The target is part of glutamine-hydrolyzing carbamoyl-phosphate synthase, an enzyme that makes a precursor of arginine and pyrimidines.

Target sequence: MELDCAIKLIKPTKGFSQKVLSFKPDGIVFSNGPGDPKEIGKGVTSEIDIILRSGIPVFGICMGHQLLAITLGAKTVKMSSGHRGSNHPVYEISSEKVEITSQNHGFVVDPDSLPNNVKVTHISLFDGSIEGIAVKDHPIFSVQYHPEEAPGTHDSHYLFKRFIDNIKFYKV

The site is an extended stretch at the start of the target chain, together with neighboring strands and helices. An 80-residue minibinder meets it through backbone hydrogen bonds and nonpolar packing.

Starting binder: QDLPPVIIQLASEPIPFAIVALRYEPASGDDADAGKPRRVVEANGYTFVFEREGDVWRVTIEPSAPDAADEAEAKVRQRQ

All structures and binding effects here come from computation, not measurement. Each candidate makes substitutions in the working design, the best binder up to that point.

What happens on changing proline 16 to tyrosine, leucine 22 to histidine and serine 28 to arginine? Binder Leu22 packs against target Cys5 and pairs its backbone with Asp26 and Gly27, while the other two only graze the target. The candidate is predicted to bind worse and is dropped. No reliable pose emerges, though a polar ring may suit the Cys5 surface poorly.

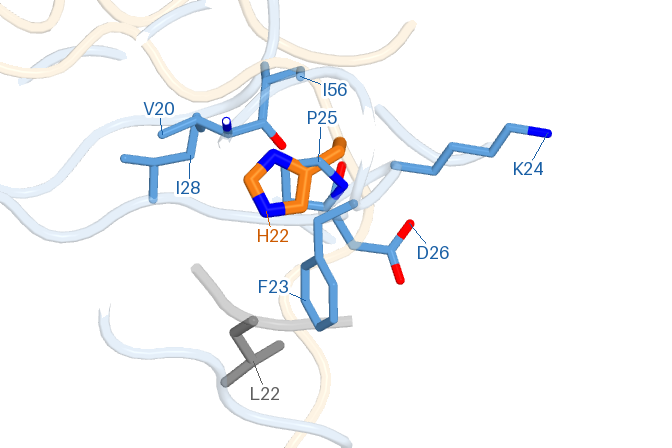
Leucine 22 to histidine, overlaid on the earlier pose near target Phe23, Pro25 and Asp26, with the old side chain gray, the new one orange and target residues blue. Only one of the repeated predictions is pictured each time, with dashes for its possible hydrogen bonds; the text goes by what most predictions agree on, which may be fewer bonds.

How about glutamine 9 to histidine and alanine 27 to leucine? Binder Gln9 rests on target Glu148, and Ala27 makes a backbone hydrogen bond to target Asp4. The pair is predicted to boost binding greatly and is carried forward. His9 keeps its partner, Leu27 covers target Glu2 and Leu3, and the pose shifts, bringing binder Asp2 into a salt bridge with target Lys168. Extra nonpolar contact may help, but neither substitution is isolated.

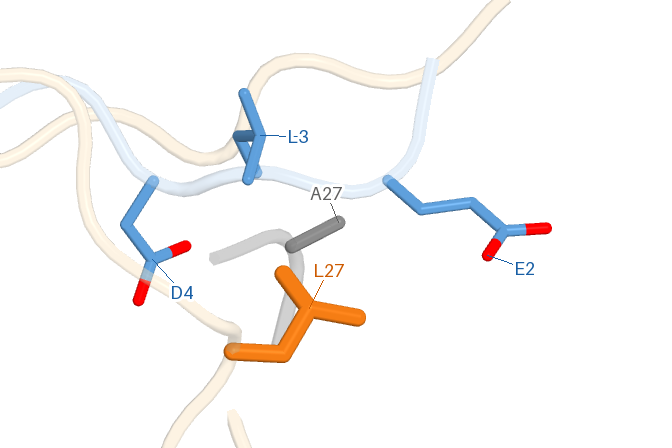
Alanine 27 to leucine, with target Glu2, Leu3 and Asp4.

What follows from aspartate 2 to asparagine, histidine 9 to arginine and tyrosine 24 to phenylalanine? The first two binder residues meet target Lys168 and Glu148, while Tyr24 lies against target Leu3, Cys5, Ile164 and Ile167. Predicted binding is essentially unchanged, so the working design stays. Phe24 keeps most of that packing, and a new salt bridge from Arg9 to target Glu149 may offset the one lost at Lys168.

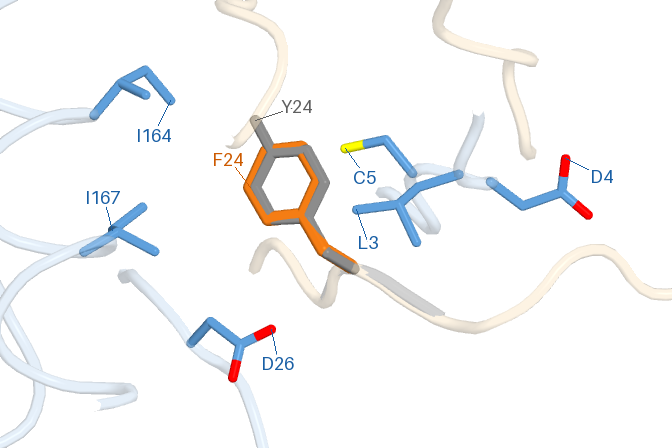
Tyrosine 24 to phenylalanine, with target Leu3, Cys5, Ile164 and Ile167.

What do valine 6 to tyrosine and arginine 77 to tryptophan do? Binder Val6 brushes target Cys5, Ile7, Phe160 and Ile164, and Arg77 forms a salt bridge with target Asp4. They are predicted to destabilize the complex severely and are discarded. With no dependable pose, crowding and a lost charge pair are only possible explanations.

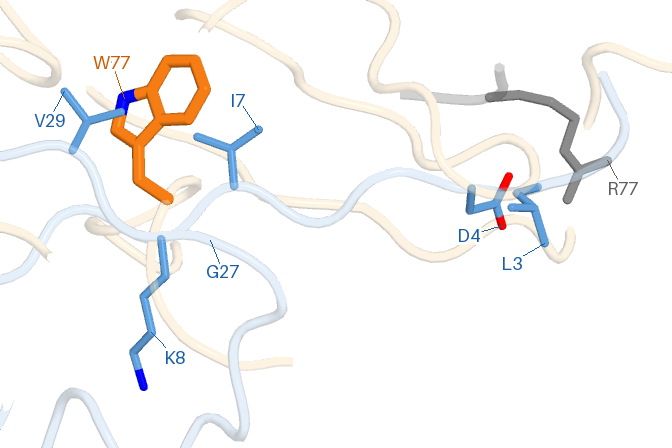
Arginine 77 to tryptophan, overlaid on the earlier pose near target Leu3 and Asp4.

And leucine 22 to lysine with leucine 27 to glutamate? Binder Leu22 now packs on target Cys5, Ile7 and Phe163, and Leu27 on target Glu2 and Leu3. This candidate is predicted to bind far worse and is not kept. Its placement is uncertain, but lysine would plausibly put charge on a nonpolar surface, and glutamate could repel target Glu2.

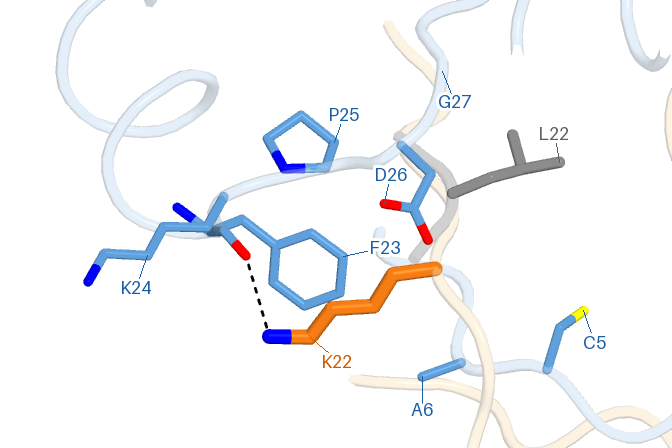
Leucine 22 to lysine, with target Cys5, Phe23, Asp26 and Gly27.

What comes of aspartate 2 to asparagine, valine 20 to leucine and tyrosine 24 to phenylalanine? Binder Asp2 pairs with target Lys168, Val20 bonds through its backbone to target Val29, and Tyr24 occupies the patch around target Cys5. The set is predicted to diminish binding sharply and is dropped. Leu20 reaches target Ile7, but the pose shifts and binder Asn2, Leu3 and Pro5 lose their hold on target Lys168 and Lys161. That loosening may be the cost.

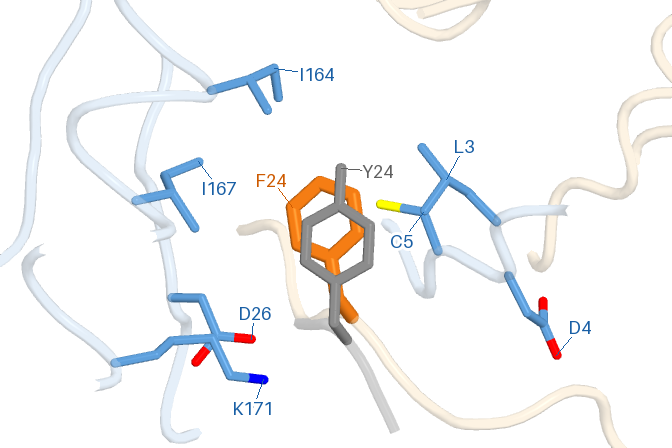
Tyrosine 24 to phenylalanine, with target Cys5, Asp26, Ile164 and Lys171.

How do proline 5 to leucine, phenylalanine 17 to leucine and glutamine 78 to leucine fare? Binder Pro5 touches target Lys161, Phe17 sits among target Pro12, Phe30, Ile48, Met63 and Leu67, and Gln78 lies on target Leu3 and Cys5. Together they are predicted to stabilize the complex, giving a new working design. Leu5 extends to target Phe160 and Ile164, Leu17 keeps Pro12, Phe30 and Leu67, and Leu78 keeps Cys5. Better coverage of the nonpolar helix face is a plausible reason, though the credit cannot be divided.

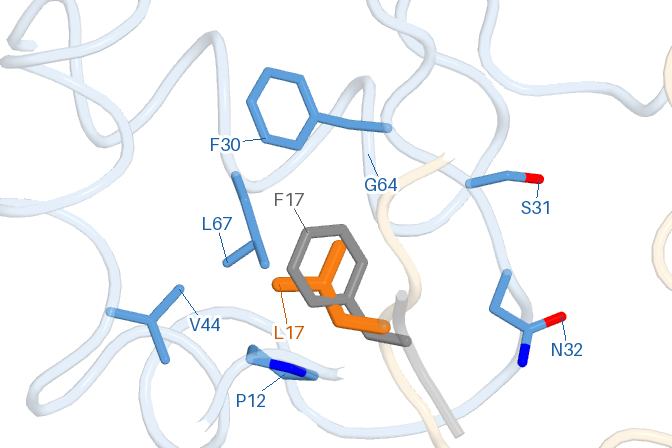
Phenylalanine 17 to leucine, with target Pro12, Phe30 and Leu67.

What about isoleucine 7 to tyrosine, glutamate 53 to histidine and glutamine 80 to tryptophan? Binder Ile7 packs against target Glu148, His157 and Phe160, Glu53 skims target His154, and Gln80 meets target Met1. Predicted binding holds level, and nothing is carried forward. Tyr7 hydrogen-bonds to target Pro147, Glu148 and Ser156, Trp80 spreads over target Glu2 and Leu3, and His53 has no stable partner. Added contacts need not bring a gain.

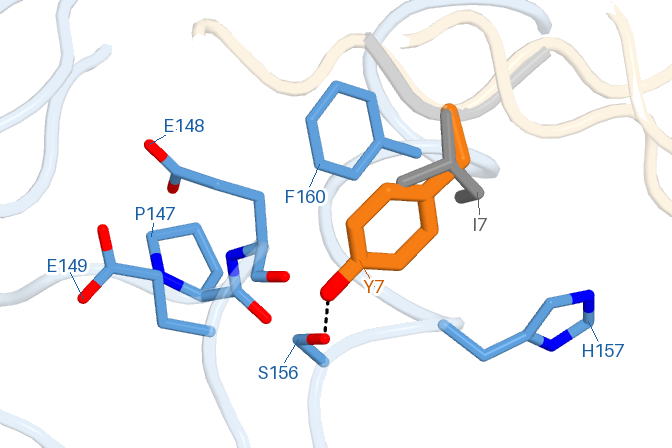
Isoleucine 7 to tyrosine, with target Pro147, Glu148, Ser156 and Phe160.

Where do proline 4 to tyrosine, leucine 10 to glycine and arginine 79 to histidine lead? Binder Pro4 rests on target Leu3, Leu10 lightly meets target Leu9, Ser31 and Asn32, and Arg79 forms a salt bridge with target Glu2. The candidate is predicted to bind worse and is set aside. Tyr4 and Gly10 make little or no contact, and His79 lacks the salt bridge. Glycine may also loosen its strand.

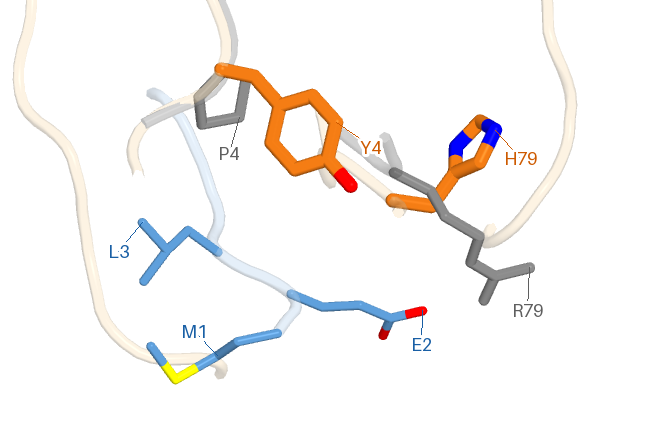
Arginine 79 to histidine and proline 4 to tyrosine, with target Met1, Glu2 and Leu3.

What is the effect of isoleucine 8 to lysine, isoleucine 15 to alanine and glutamate 25 to glutamine? Binder Ile8 grazes target Val29, Glu148 and Phe160, Ile15 contacts target Lys11 and Asn32, and Glu25 sits near the like-charged target Asp4. They are predicted to diminish binding and are dropped. Lys8 gains a salt bridge to target Glu149 and Gln25 removes the repulsion, but lost packing at binder Ala15, Leu3 and Leu5 may outweigh both.

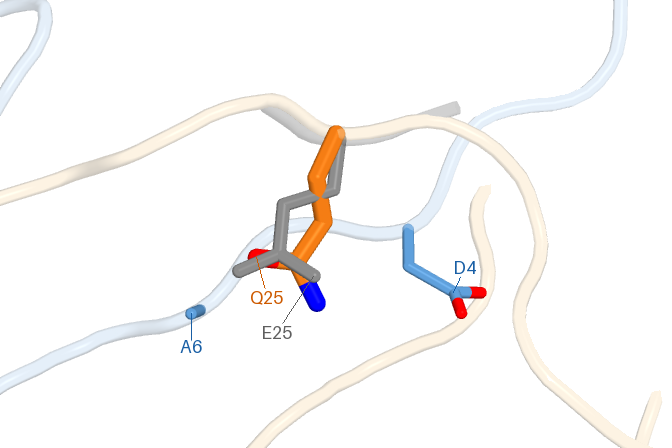
Glutamate 25 to glutamine, with target Asp4 and Ala6.

What if the only changes are valine 20 to leucine and tyrosine 24 to phenylalanine? Binder Val20 still pairs with target Val29, and Tyr24 still covers the Cys5 patch. The candidate is predicted to bind about equally well, leaving the working design in place. Leu20 adds packing on target Leu9 and Val29, and Phe24 keeps the tyrosine's partners. The pair's earlier failure may therefore reflect the accompanying Asn2 or the different background.

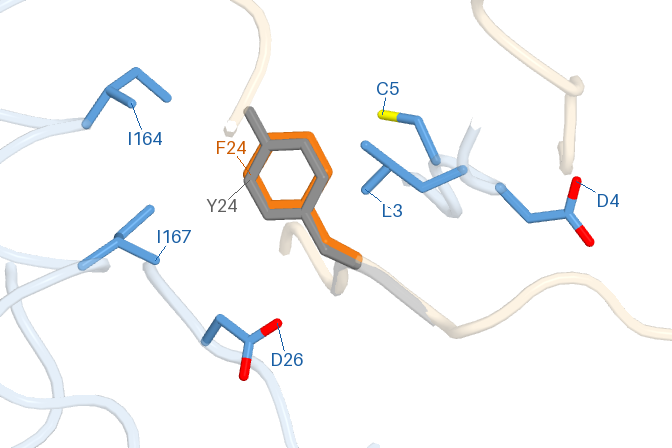
Tyrosine 24 to phenylalanine, with target Leu3, Cys5, Ile164 and Ile167.

How does the binder take leucine 3 to phenylalanine, leucine 22 to asparagine and proline 26 to arginine? Binder Leu3 packs on target Ile164, Ile167 and Lys168, Leu22 contacts target Ile7, Asp26 and Gly27, and Pro26 brushes target Asp4. The candidate is predicted to bind much worse and is discarded. Phe3 leaves both isoleucines, Asn22 loses its backbone bonds to Asp26 and Gly27, and Arg26 remains peripheral. Disrupted strand pairing and helix packing probably both contribute.

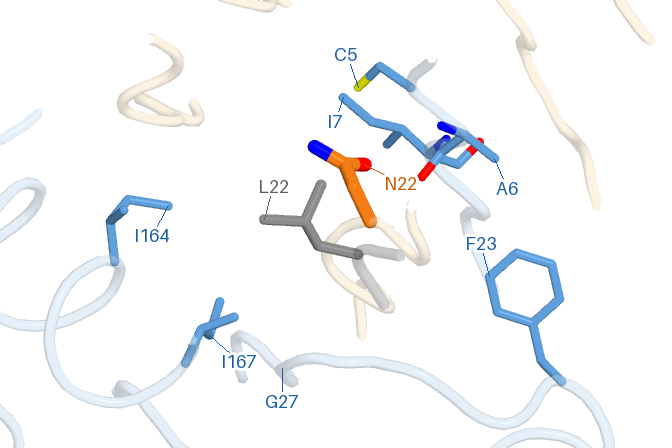
Leucine 22 to asparagine, with target Cys5, Ile7 and Gly27.

What results from isoleucine 8 to arginine, alanine 69 to aspartate and glutamate 71 to tryptophan? Binder Ile8 and Ala69 make only glancing contact, whereas Glu71 forms salt bridges with target Lys8 and Lys19. The set is predicted to destabilize the complex and is not retained. Arg8 reaches target Glu148 and Asp69 stays marginal. Trp71 packs on target Lys8 but cannot pair with its charge, a likely cost.

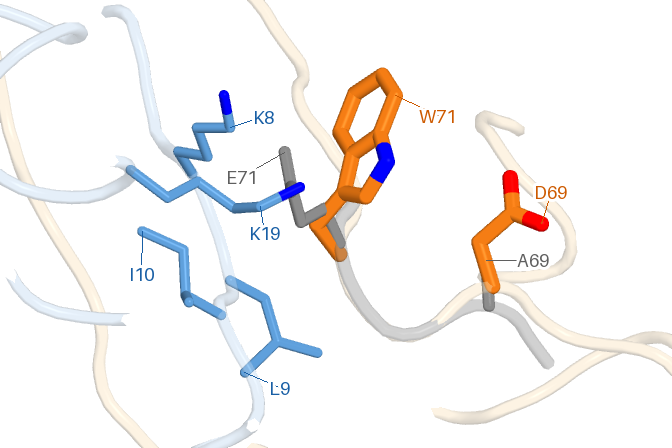
Glutamate 71 to tryptophan and alanine 69 to aspartate, with target Lys8, Ile10 and Lys19.

And valine 20 to proline, tyrosine 24 to leucine and lysine 75 to proline? All lie in binder strands, with Val20 against target Val29, Tyr24 on the Cys5 patch and Lys75 on target Asp4 and Ala6. They are predicted to diminish binding drastically and are dropped. No trustworthy pose remains. Proline lacks a backbone amide hydrogen and may break the strand pairing.

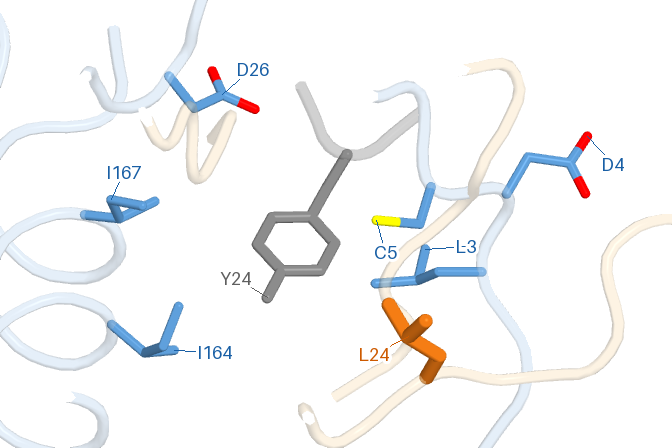
Tyrosine 24 to leucine, overlaid on the earlier pose near target Leu3, Cys5 and Ile164.

What about proline 26 to alanine, tyrosine 46 to tryptophan and alanine 72 to leucine? Binder Pro26 skims target Asp4, Tyr46 packs on target Leu9 and hydrogen-bonds to Lys11, and Ala72 pairs its backbone with target Leu9. The candidate is predicted to bind worse, so the working design stands. Trp46 trades the hydrogen bond for packing, while the others keep their contacts. These small differences offer no clear explanation.

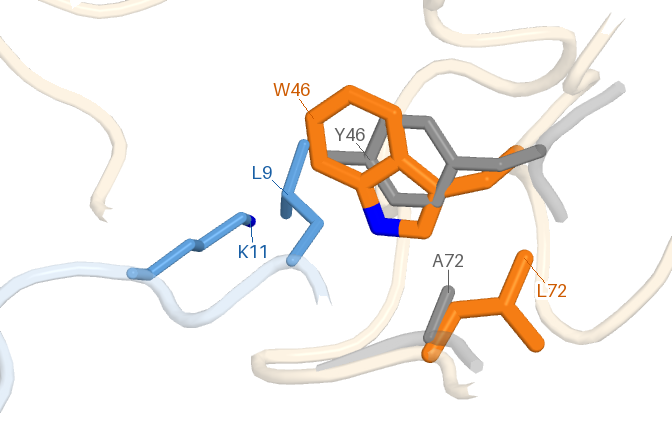
Alanine 72 to leucine and tyrosine 46 to tryptophan, with target Leu9 and Lys11.

How do proline 14 to aspartate, tyrosine 24 to phenylalanine and leucine 27 to proline turn out? Binder Pro14 has no lasting target contact, Tyr24 covers the Cys5 patch, and Leu27 lies on target Glu2 and Leu3. The trio is predicted to boost binding and becomes the working design. Asp14 stays free, Phe24 keeps most of its packing and adds a backbone bond to target Lys171, and Pro27 retains the leucine's partners. Proline may stiffen the loop, but the contacts do not settle the cause.

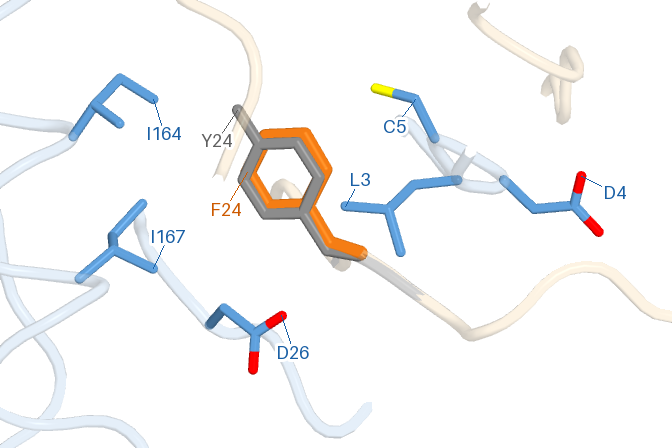
Tyrosine 24 to phenylalanine, with target Leu3, Cys5, Asp26 and Ile164.

What happens with histidine 9 to arginine, lysine 75 to proline and leucine 78 to isoleucine? Binder His9 touches target Glu148, Lys75 packs on target Asp4 and Ala6, and Leu78 contacts target Leu3 and Cys5. They are predicted to destabilize the complex and are left behind. Arg9 forms a salt bridge with target Glu149 and Ile78 keeps its partners, but Pro75 makes only faint contact, perhaps distorting its strand.

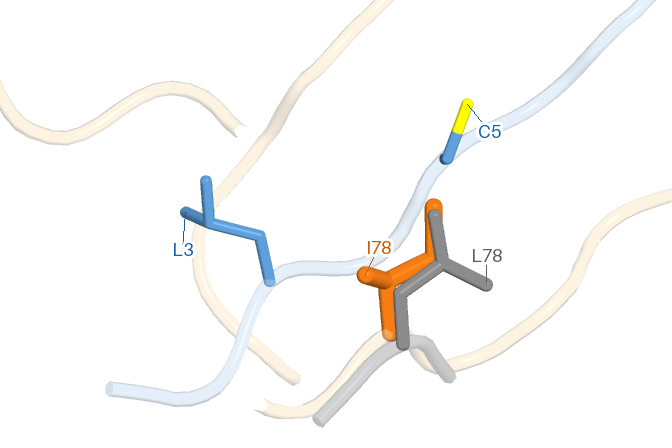
Leucine 78 to isoleucine, with target Leu3 and Cys5.

What do valine 20 to alanine, phenylalanine 24 to serine and alanine 74 to glutamate bring? Binder Val20 and Ala74 pair their backbones with target Val29 and Ile7, and Phe24 covers target Leu3, Cys5 and Ile164. The candidate is predicted to bind far worse and is dropped. No firm pose is found, but shrinking two nonpolar side chains while adding a charge plausibly undermines the packing.

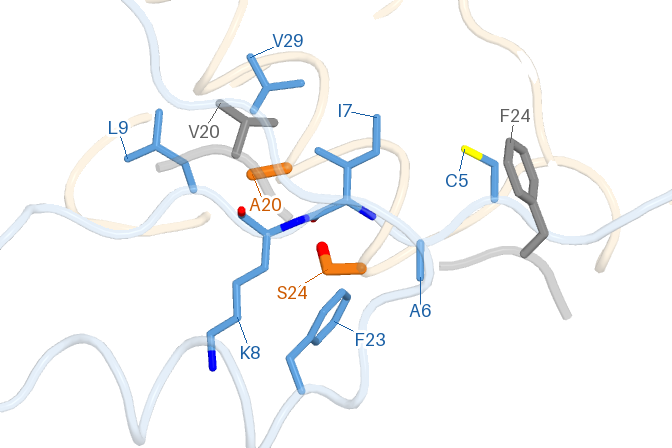
Phenylalanine 24 to serine and valine 20 to alanine, overlaid on the earlier pose near target Cys5, Ile7 and Val29.

The best design overall carries Leu5, His9, Asp14, Leu17, Phe24, Pro27 and Leu78. It is predicted to bind far better than the starting binder, with a confidently modelled interface.

Final binder: QDLPLVIIHLASEDIPLAIVALRFEPPSGDDADAGKPRRVVEANGYTFVFEREGDVWRVTIEPSAPDAADEAEAKVRLRQ

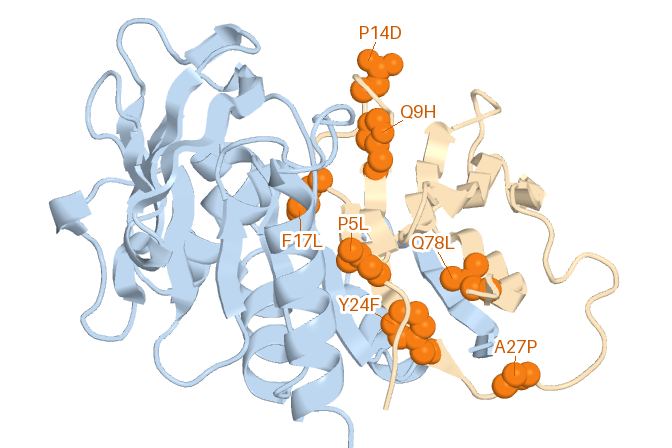
The final complex, with the target pale blue, the binder pale orange and side chains that differ from the start as orange spheres.

So what does this target want? The predictions favor strand pairing on both sides of its opening stretch, through binder residues 18 to 25 and 70 to 80. Nonpolar side chains fill in around this frame: binder Leu3 and Leu5 on the helix bearing target Phe160 and Ile164, Leu17 and Ile19 near target Pro12, Leu22 on target Ile7, an aromatic ring at 24 over target Cys5, and leucine or proline at 27. Binder Glu71, Arg77 and Arg79 complement the charges of target Lys8 and Lys19, Asp4 and Glu2.

The predictions disfavor candidates with polar or charged residues at binder position 22, no aromatic ring at 24, proline at 20 or 75, a positive charge at 8, or a broken salt bridge at 71, 77 or 79. Since substitutions always come in groups, these are patterns rather than isolated effects.